The target was a DUF6957 domain-containing protein from Pseudomonas, and the sequence used may be a single domain of it.

Target sequence: MNEIKARLAGPALHMPGVKLDVEDAIEQVKERYPGRSHCVVSDWVWLDLAAPEEVLQGIRAQGQQPVMILAFNALYDSLDSDISESWVRTQPMVEFSDSKFFVTAHTVYVLVGDGQRRRMQLSTVLKVF

Starting nanobody (VHH): QVQLQESGGGLVQPGGSLRLSCAASGFTFSSYEMYWVRQAPEKGLEWVSTILLDGNTKYYKDSVKGRFTVSRDNAKNTLYLQMNSLKPEDAAQYYCARFTRRLSRIDNPRYRGQGTQVTVSS

Folding the sequences together gives this model.
């Protein structure tokens, strides 16, 4: 875990989040996004992705925005009860709602607790994570 | 069930070329970033290349840049790796792999095929 976090570079900003325990997070995501795969995460980093404009437009053409989450603590995964020693890098964001639901094409991530916000080159993210 | 089947490996001389293919089924191929990884004998898995959903954004390990080209055909659910100017150090078992949200992108056998062998010798 600390080895993976050491791959982060550059300045970080604090990003306030929501205080929510895992059981409440599961209940809320099931109500808001019924039937969707979901993952409750903490120790997360909001990554604003830098890339050439053509690449950013390709991401937007897929209905996404150039943002990903790195999370270093998976508290619950609706598809896999074995969550030990795991970290997450998401696909690009489709939407972010209620200050906690980071929606991607296949999975809704519930961001609990505070996190960081960083800007990183997409090429670096894809090489390292 | 996710299935990935690599093919196109073989024996070539240094400087030669091969084209690897990976047939995918059991998931919506066009919705996932895909990878090529490789493993030489008694070594760990090594990332080679990444390609994003629409085939336009590609990244490579530094030692293969300019020699390897990754591509995808989303209509055929197939991932490709064109390998030119092959070197002995490129000899390895090559695997295609699909994005996974947990664990290292290269270590999860659920989302990796059986592999295809590339041998480079004079």
């Amino acid at each position: 875990m600390n080895e993976i976090k050491a791959r982060l570079a550059g300045p970080a900003l604090h990003m306030p989040g929501v205080k929510l325990d895992v059981e409440d997070a599961i209940e809320q995501v099931k109500e808001r996004y019924p039937g969707r795969s979901h993952c409750v995460v903490s120790d997360w980093v909001w990554l604003d992705l830098a890339a050439p404009e053509e690449v950013l437009q390709g991401i937007r053409a897929q209905g996404q925005q150039p943002v990903m989450i790195l999370a270093f603590n998976a508290l619950y995964d609706s598809l896999d009860s074995d969550i030990s020693e795991s970290w997450v890098r998401t696909q690009p964001m489709v939407e972010f709602s209620d200050s906690k639901f980071f929606v991607t094409a296949h999975t809704v991530y519930v961001l609990v607790g505070d996190g960081q916000r960083r800007r990183m080159q997409l090429s670096t993210v894809l090489k390292v994570f | 069930q996710v299935q990935l089947q690599e093919s196109g490996g073989g024996l070539v001389q240094p400087g030669g070329s091969l084209r690897l293919s990976c047939a995918a089924s059991g998931f919506t191929f066009s919705s996932y970033e895909m990878y090529w990884v490789r493993q030489a004998p008694e070594k760990g898995l090594e990332w080679v290349s990444t390609i994003l959903l629409d085939g336009n954004t590609k990244y490579y390990k530094d030692s293969v840049k300019g020699r390897f080209t990754v591509s995808r055909d989303n209509a055929k659910n197939t991932l490709y790796l064109q390998m030119n100017s092959l070197k002995p150090e490129d000899a390895a078992q090559y695997y295609c792999a699909r994005f996974t949200r947990r664990l290292s992108r290269i270590d999860n056998p659920r989302y990796r095929g059986q592999g295809t062998q590339v041998t480079v010798s004079s």

The site centred on the target's residues Asp77 to Pro92, a stretch made mostly of loop, with an acidic first half followed by Trp87, Arg89 and Gln91. It also took in the loop at His106, a helix carrying Ile59, and the C-terminal residues from Ser123 to Phe129. Numbering is sequential along each chain and follows no antibody scheme.

All structures and binding effects were computed, and none was tested by experiment. Each round made one or more swaps in the template, the best nanobody up to that point.

## Round 1: position 103

Asparagine went in place of Leu103, a CDR3 residue whose backbone hydrogen-bonded to that of the target's Trp87. The variant ranked lower and was dropped. It could not be placed reliably on the target. A backbone bond needs no particular side chain, so the loss may reflect a preference for a nonpolar residue here.

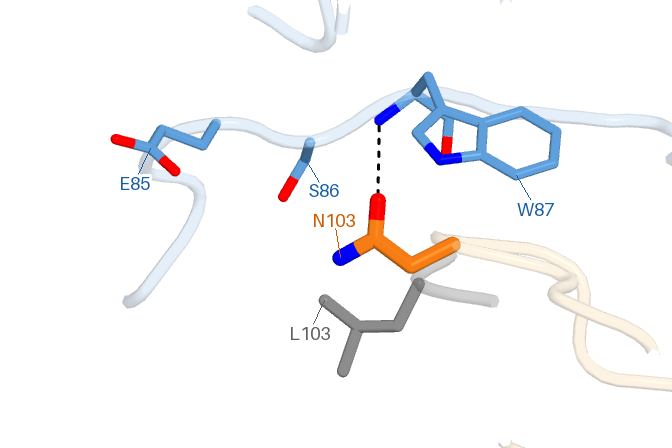
Asparagine (orange) in place of Leu103 (gray), with the target's Glu85, Ser86 and Trp87 in blue. These views use one predicted model apiece and draw its polar contacts as dashes; the text follows the consensus of the predictions, so the two can differ.

## Round 2: position 106

Arginine was put in place of Ile106 in CDR3, which had no consistent contact with the target. The swap was predicted to be beneficial, and the variant became the template. Arg106 only grazed the target's Met1, but the binder's Val37 and Trp47 gained packing against target Phe129, and its Thr50 against Leu126. The benefit may therefore have been indirect, through a change in how the nanobody sat.

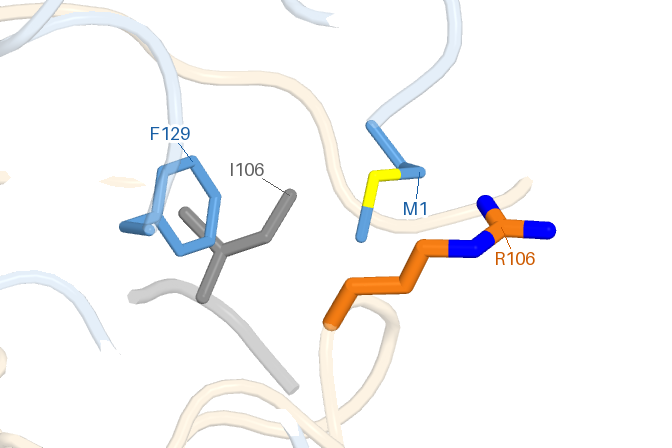
Arginine in place of Ile106, with the old binder laid onto the new pose, near target Met1 and Phe129.

## Round 3: position 101

This round tried aspartate in place of Arg101 in CDR3. The arginine formed a salt bridge with the target's Asp77, hydrogen-bonded to Ser37 and Thr107, lay against Leu79, Thr107 and Tyr109, and paired backbones with Arg89. The charge reversal was predicted to be neutral, and the template kept arginine. Asp101 preserved the backbone bond and both touched and hydrogen-bonded to target Tyr109, which perhaps offset the lost contacts.

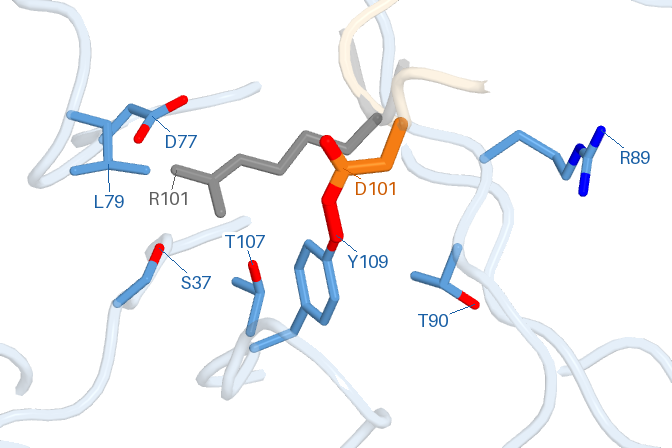
Aspartate in place of Arg101, among target residues including Asp77, Arg89 and Tyr109.

## Round 4: positions 32, 54 and 99

Three swaps came together: leucine in place of Tyr32 in CDR1, asparagine in place of Asp54 in CDR2, and leucine in place of Phe99 in CDR3. Tyr32 had rested on the target's His106, Asp54 had brushed Gln62, and Phe99 had covered Arg89, Thr90 and Gln91. Predicted binding was far weaker, and the set was discarded. No dependable pose emerged. Losing two aromatic rings was a plausible cause, though no swap could be blamed individually.

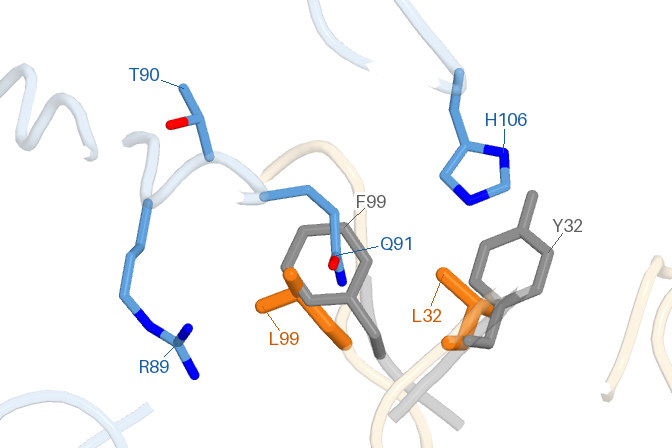
Leucines in place of Phe99 and Tyr32, beside target Arg89, Thr90, Gln91 and His106.

## Round 5: position 102

Threonine went in place of Arg102, a CDR3 residue that paired with the target's Asp77, hydrogen-bonded to Ser86 and the Asp82 backbone, and leaned on Ile83 and Ser86. The variant ranked about level and was not adopted. Thr102 hydrogen-bonded to target Asp77, while the binder's Thr50 gained a bond to the Leu126 backbone and its Leu53 settled against Gln62. These gains may have compensated for the salt bridge.

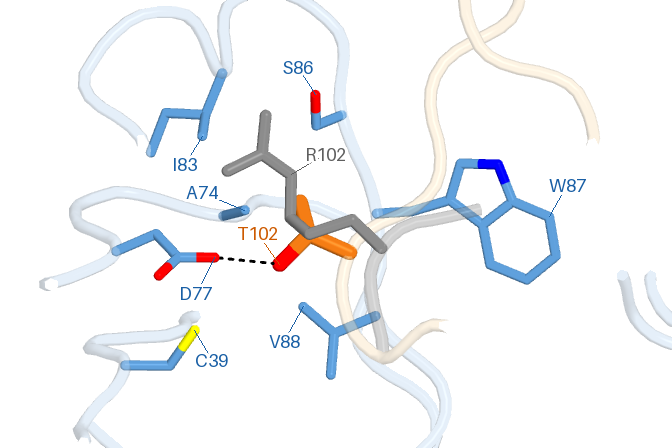
Threonine in place of Arg102, with target residues including Asp77, Ile83 and Ser86.

## Round 6: position 53

In CDR2, isoleucine was tried in place of Leu53, which only skimmed the target's Gln62 and Gln64. The swap was predicted to be tolerated without gain, so leucine stayed. Ile53 packed against target Gln62, but exchanging similar nonpolar side chains at the rim of the interface probably changed little.

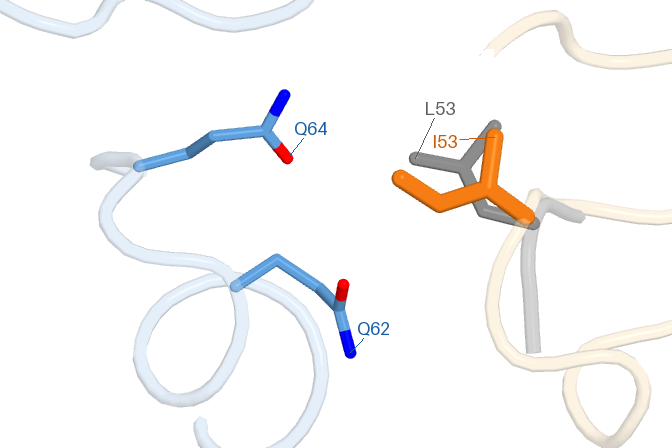
Isoleucine in place of Leu53, next to target Gln62 and Gln64.

## Round 7: position 35

Glutamine was put in place of Tyr35, a CDR1 residue hydrogen-bonded to the target's Arg89. The variant ranked far lower, and tyrosine was retained. Its placement on the target was uncertain. Glutamine can also form hydrogen bonds, so the reach and rigidity of the tyrosine ring may have been what mattered.

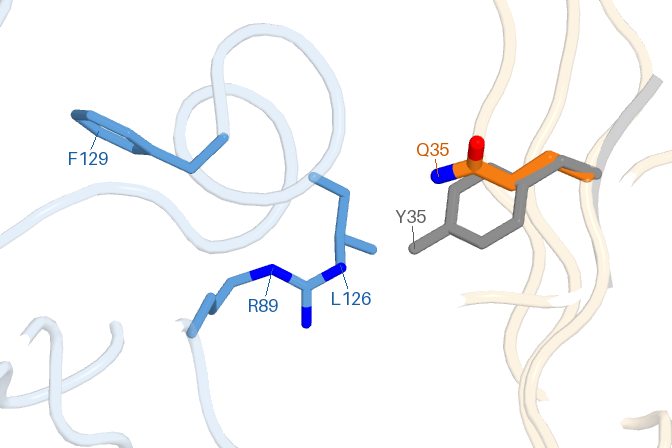
Glutamine in place of Tyr35, with target Arg89, Leu126 and Phe129.

## Round 8: positions 32, 53 and 99

This variant carried arginine in place of Tyr32, valine in place of Leu53 and arginine in place of Phe99. On the target, the tyrosine had contacted His106, the leucine had grazed Gln62 and Gln64, and the phenylalanine had lain across Arg89 to Gln91. The combination was predicted to be highly damaging and was left behind. There was no trustworthy pose to inspect. Lost aromatic packing and added positive charge near target Arg89 could both have contributed.

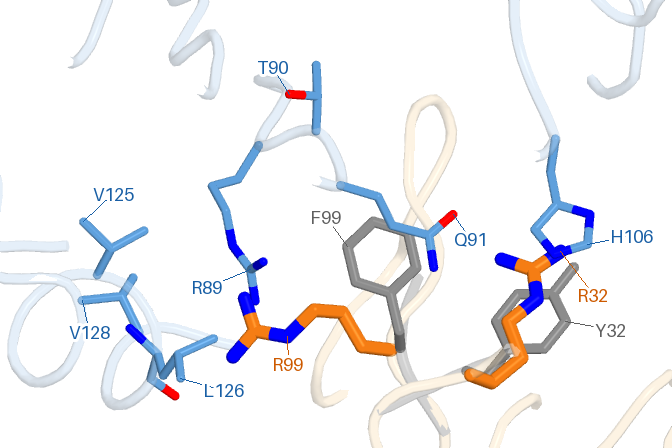
Arginines in place of Phe99 and Tyr32, with the variant laid onto the earlier pose, near target Arg89, Gln91 and His106.

## Round 9: position 109

Tyrosine went in place of Pro109, which sat in CDR3 against the target's Phe129. Predicted binding was much weaker, leaving the template unchanged. The complex could not be modelled with confidence. Proline restricts the backbone and may have helped shape CDR3, or the larger tyrosine may not have fitted.

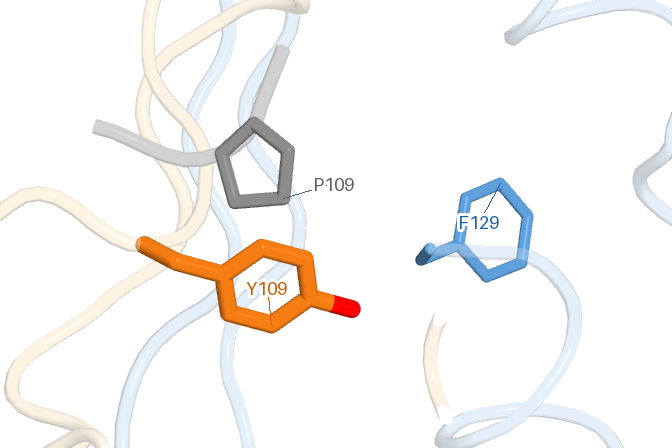
Tyrosine in place of Pro109, beside target Phe129.

## Round 10: positions 31, 103 and 106

The swaps were aspartate in place of Ser31 in CDR1, with methionine in place of Leu103 and valine in place of Arg106 in CDR3. Ser31 had touched the target's His106 and bonded through its backbone to Gln91. Leu103 had paired backbones with target Trp87 and packed against Trp87, Arg89 and Phe129, while Arg106 had scarcely reached Met1. The variant ranked higher, and all three swaps entered the template.

Asp31 kept the serine's contacts and added a hydrogen bond to target His106. Met103 retained only the packing against target Trp87 and Phe129, and Val106 joined it on Phe129. The binder's Arg105 gained a salt bridge to Asp82 and its Tyr111 a hydrogen bond to Asp80, although its Arg102, Ser104 and Pro109 lost some packing. Both polar and nonpolar gains may have helped, but their shares could not be separated.

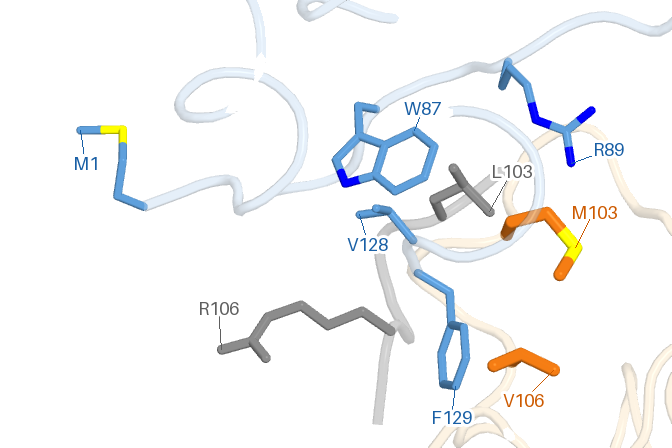
Methionine in place of Leu103 and valine in place of Arg106, with target residues including Met1, Trp87 and Phe129.

## Round 11: position 52

Tryptophan was tried in place of Leu52, a CDR2 residue in only glancing contact with the target's Val55, Leu122 and Leu126. The swap was predicted to be strongly advantageous and was carried forward. Trp52 nestled against target Ile59, Met68, Pro92 and Leu126. The binder's Glu33 also reached Leu126, and its Arg101 gained a bond to the His38 backbone. The large indole probably filled a hydrophobic hollow that leucine had left partly empty.

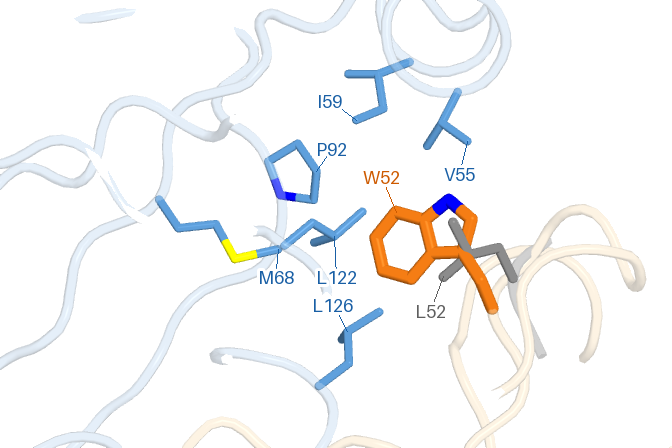
Tryptophan in place of Leu52, among target residues including Ile59, Met68, Pro92 and Leu126.

## Round 12: position 31

Tyrosine went in place of Asp31, which touched and hydrogen-bonded to the target's His106 and made a backbone bond to Gln91. The variant ranked far lower, so aspartate stayed. Tyr31 kept the packing and the backbone bond but lost the hydrogen bond to target His106. Serine had lacked that bond too, so tyrosine's bulk may have added to the cost, though the contacts did not fully explain so large a drop.

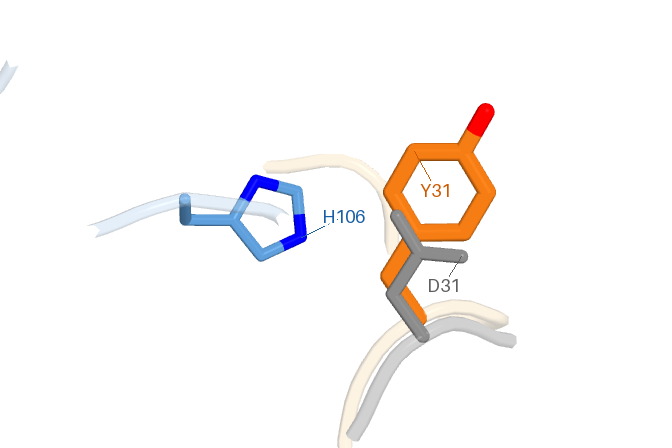
Tyrosine in place of Asp31, next to target His106.

## Round 13: positions 33, 102 and 105

This round combined aspartate in place of Glu33 in CDR1 with lysine in place of Arg102 and glycine in place of Arg105 in CDR3. Glu33 had formed a salt bridge with the target's Arg89 and contacted Gln91 and Leu126. Among other contacts, Arg102 had bridged to target Asp77 and Asp80, and Arg105 to Asp80 and Asp82. The set was predicted to be severely deleterious and was rejected. It gave no reliable pose. A shorter acid, a base with fewer hydrogen-bond donors and a deleted side chain may together have undone the charge pairing.

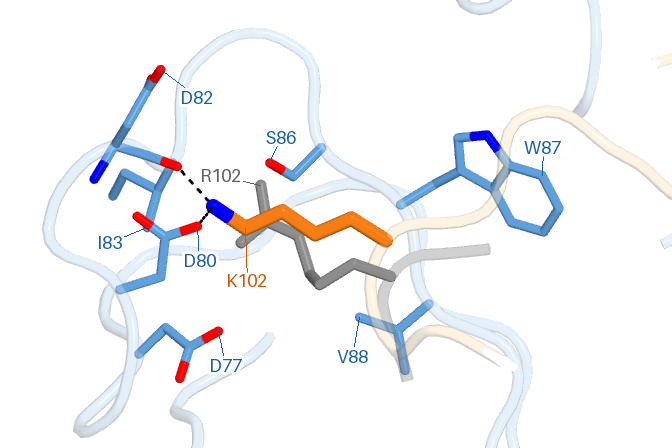
Lysine in place of Arg102, with target residues including Asp77, Asp80 and Asp82.

## Round 14: positions 35, 99 and 111

The variant had tryptophan in place of Tyr35, leucine in place of Phe99 and, in CDR3, lysine in place of Tyr111. The tyrosines had hydrogen-bonded to the target's Arg89 and Asp80 respectively, and the phenylalanine had covered Arg89 to Gln91. Predicted binding was far weaker, and the template stood. The pose was too uncertain to read. Disruption around target Arg89 would fit rounds 4, 7 and 8, but binder Phe99 was never changed alone.

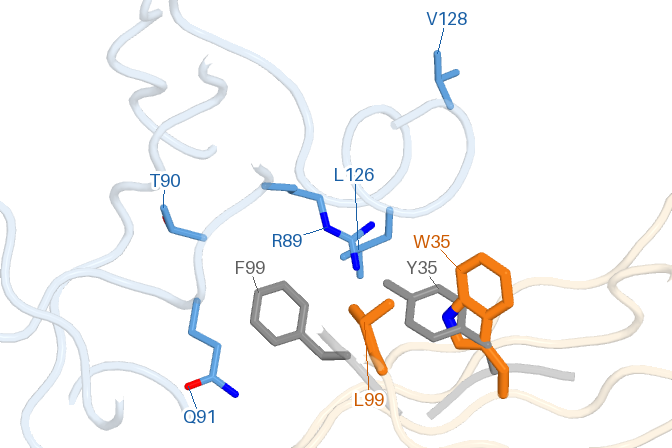
Leucine in place of Phe99 and tryptophan in place of Tyr35, near target Arg89, Thr90, Gln91 and Leu126.

## Round 15: position 101

Aspartate was again put in place of Arg101, which now had its round 3 contacts plus hydrogen bonds to the target's Ser78 and His38 backbone. The variant ranked lower, and arginine remained. Asp101 kept the backbone bond to target Arg89, bonded to Tyr109 and touched Val88 and Tyr109, but sat close to the negatively charged Asp77. The binder's Arg102 and Met103 picked up some contacts. Repulsion and the loss of a richer network may explain why a swap that was neutral earlier was costly in this template.

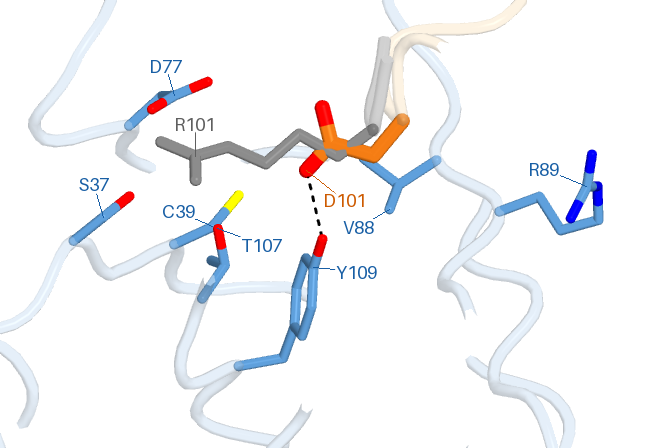
Aspartate in place of Arg101, with target residues including Asp77, Val88, Arg89 and Tyr109.

## Round 16: position 59

Glutamine went in place of Tyr59, a CDR2 residue lying along the target's Ser123, Leu126 and Lys127. The swap was predicted to be neutral and was not kept. Gln59 touched the same residues and hydrogen-bonded to the target's Ser123 backbone. The binder's Trp52, Thr57 and Arg102 gained packing, while its Glu33 lost touch with Leu126. This helical surface apparently did not require an aromatic partner.

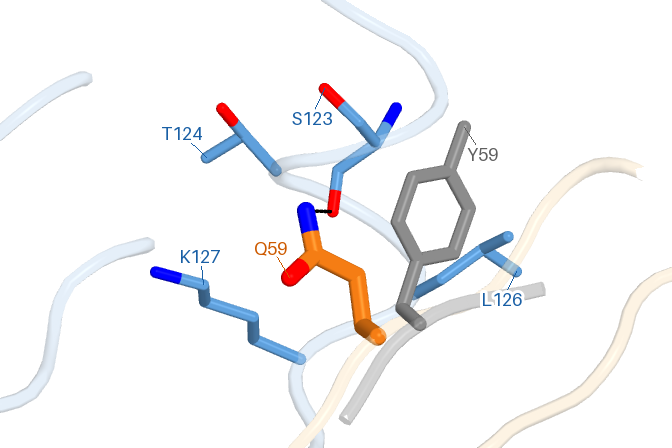
Glutamine in place of Tyr59, beside target Ser123, Thr124, Leu126 and Lys127.

## The best design and what the target favored

The round 11 variant was the best overall, ranking far higher than the start, with a confidently predicted interface. It carried aspartate in place of Ser31, tryptophan in place of Leu52, methionine in place of Leu103 and valine in place of Ile106.

Final nanobody: QVQLQESGGGLVQPGGSLRLSCAASGFTFSDYEMYWVRQAPEKGLEWVSTIWLDGNTKYYKDSVKGRFTVSRDNAKNTLYLQMNSLKPEDAAQYYCARFTRRMSRVDNPRYRGQGTQVTVSS

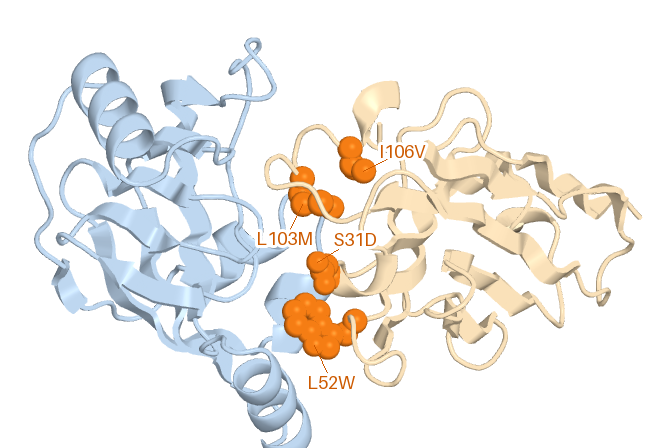
The final complex, with the target pale blue, the binder pale orange and side chains that differ from the start as orange spheres.

The predictions most clearly favored a large aromatic at binder position 52, where tryptophan met the target's Ile59, Met68, Pro92 and Leu126. They also favored keeping the binder's Glu33, Tyr35 and Phe99 around target Arg89, although only Tyr35 was tested alone. Beside target His106, the preferred pair was a small hydrogen-bonding residue at position 31 and an aromatic at 32, the latter judged only from combined swaps.

In CDR3, the best model set arginines at 101, 102 and 105 against the target's Asp77, Asp80 and Asp82, and nonpolar residues at 103 and 106 against Phe129. Binder positions 53 and 59 allowed some latitude, as did 102 in an earlier template. The predictions argued against asparagine at 103, tyrosine at 31 or 109, glutamine at 35, and an acid at 101 once the surrounding contacts had filled out.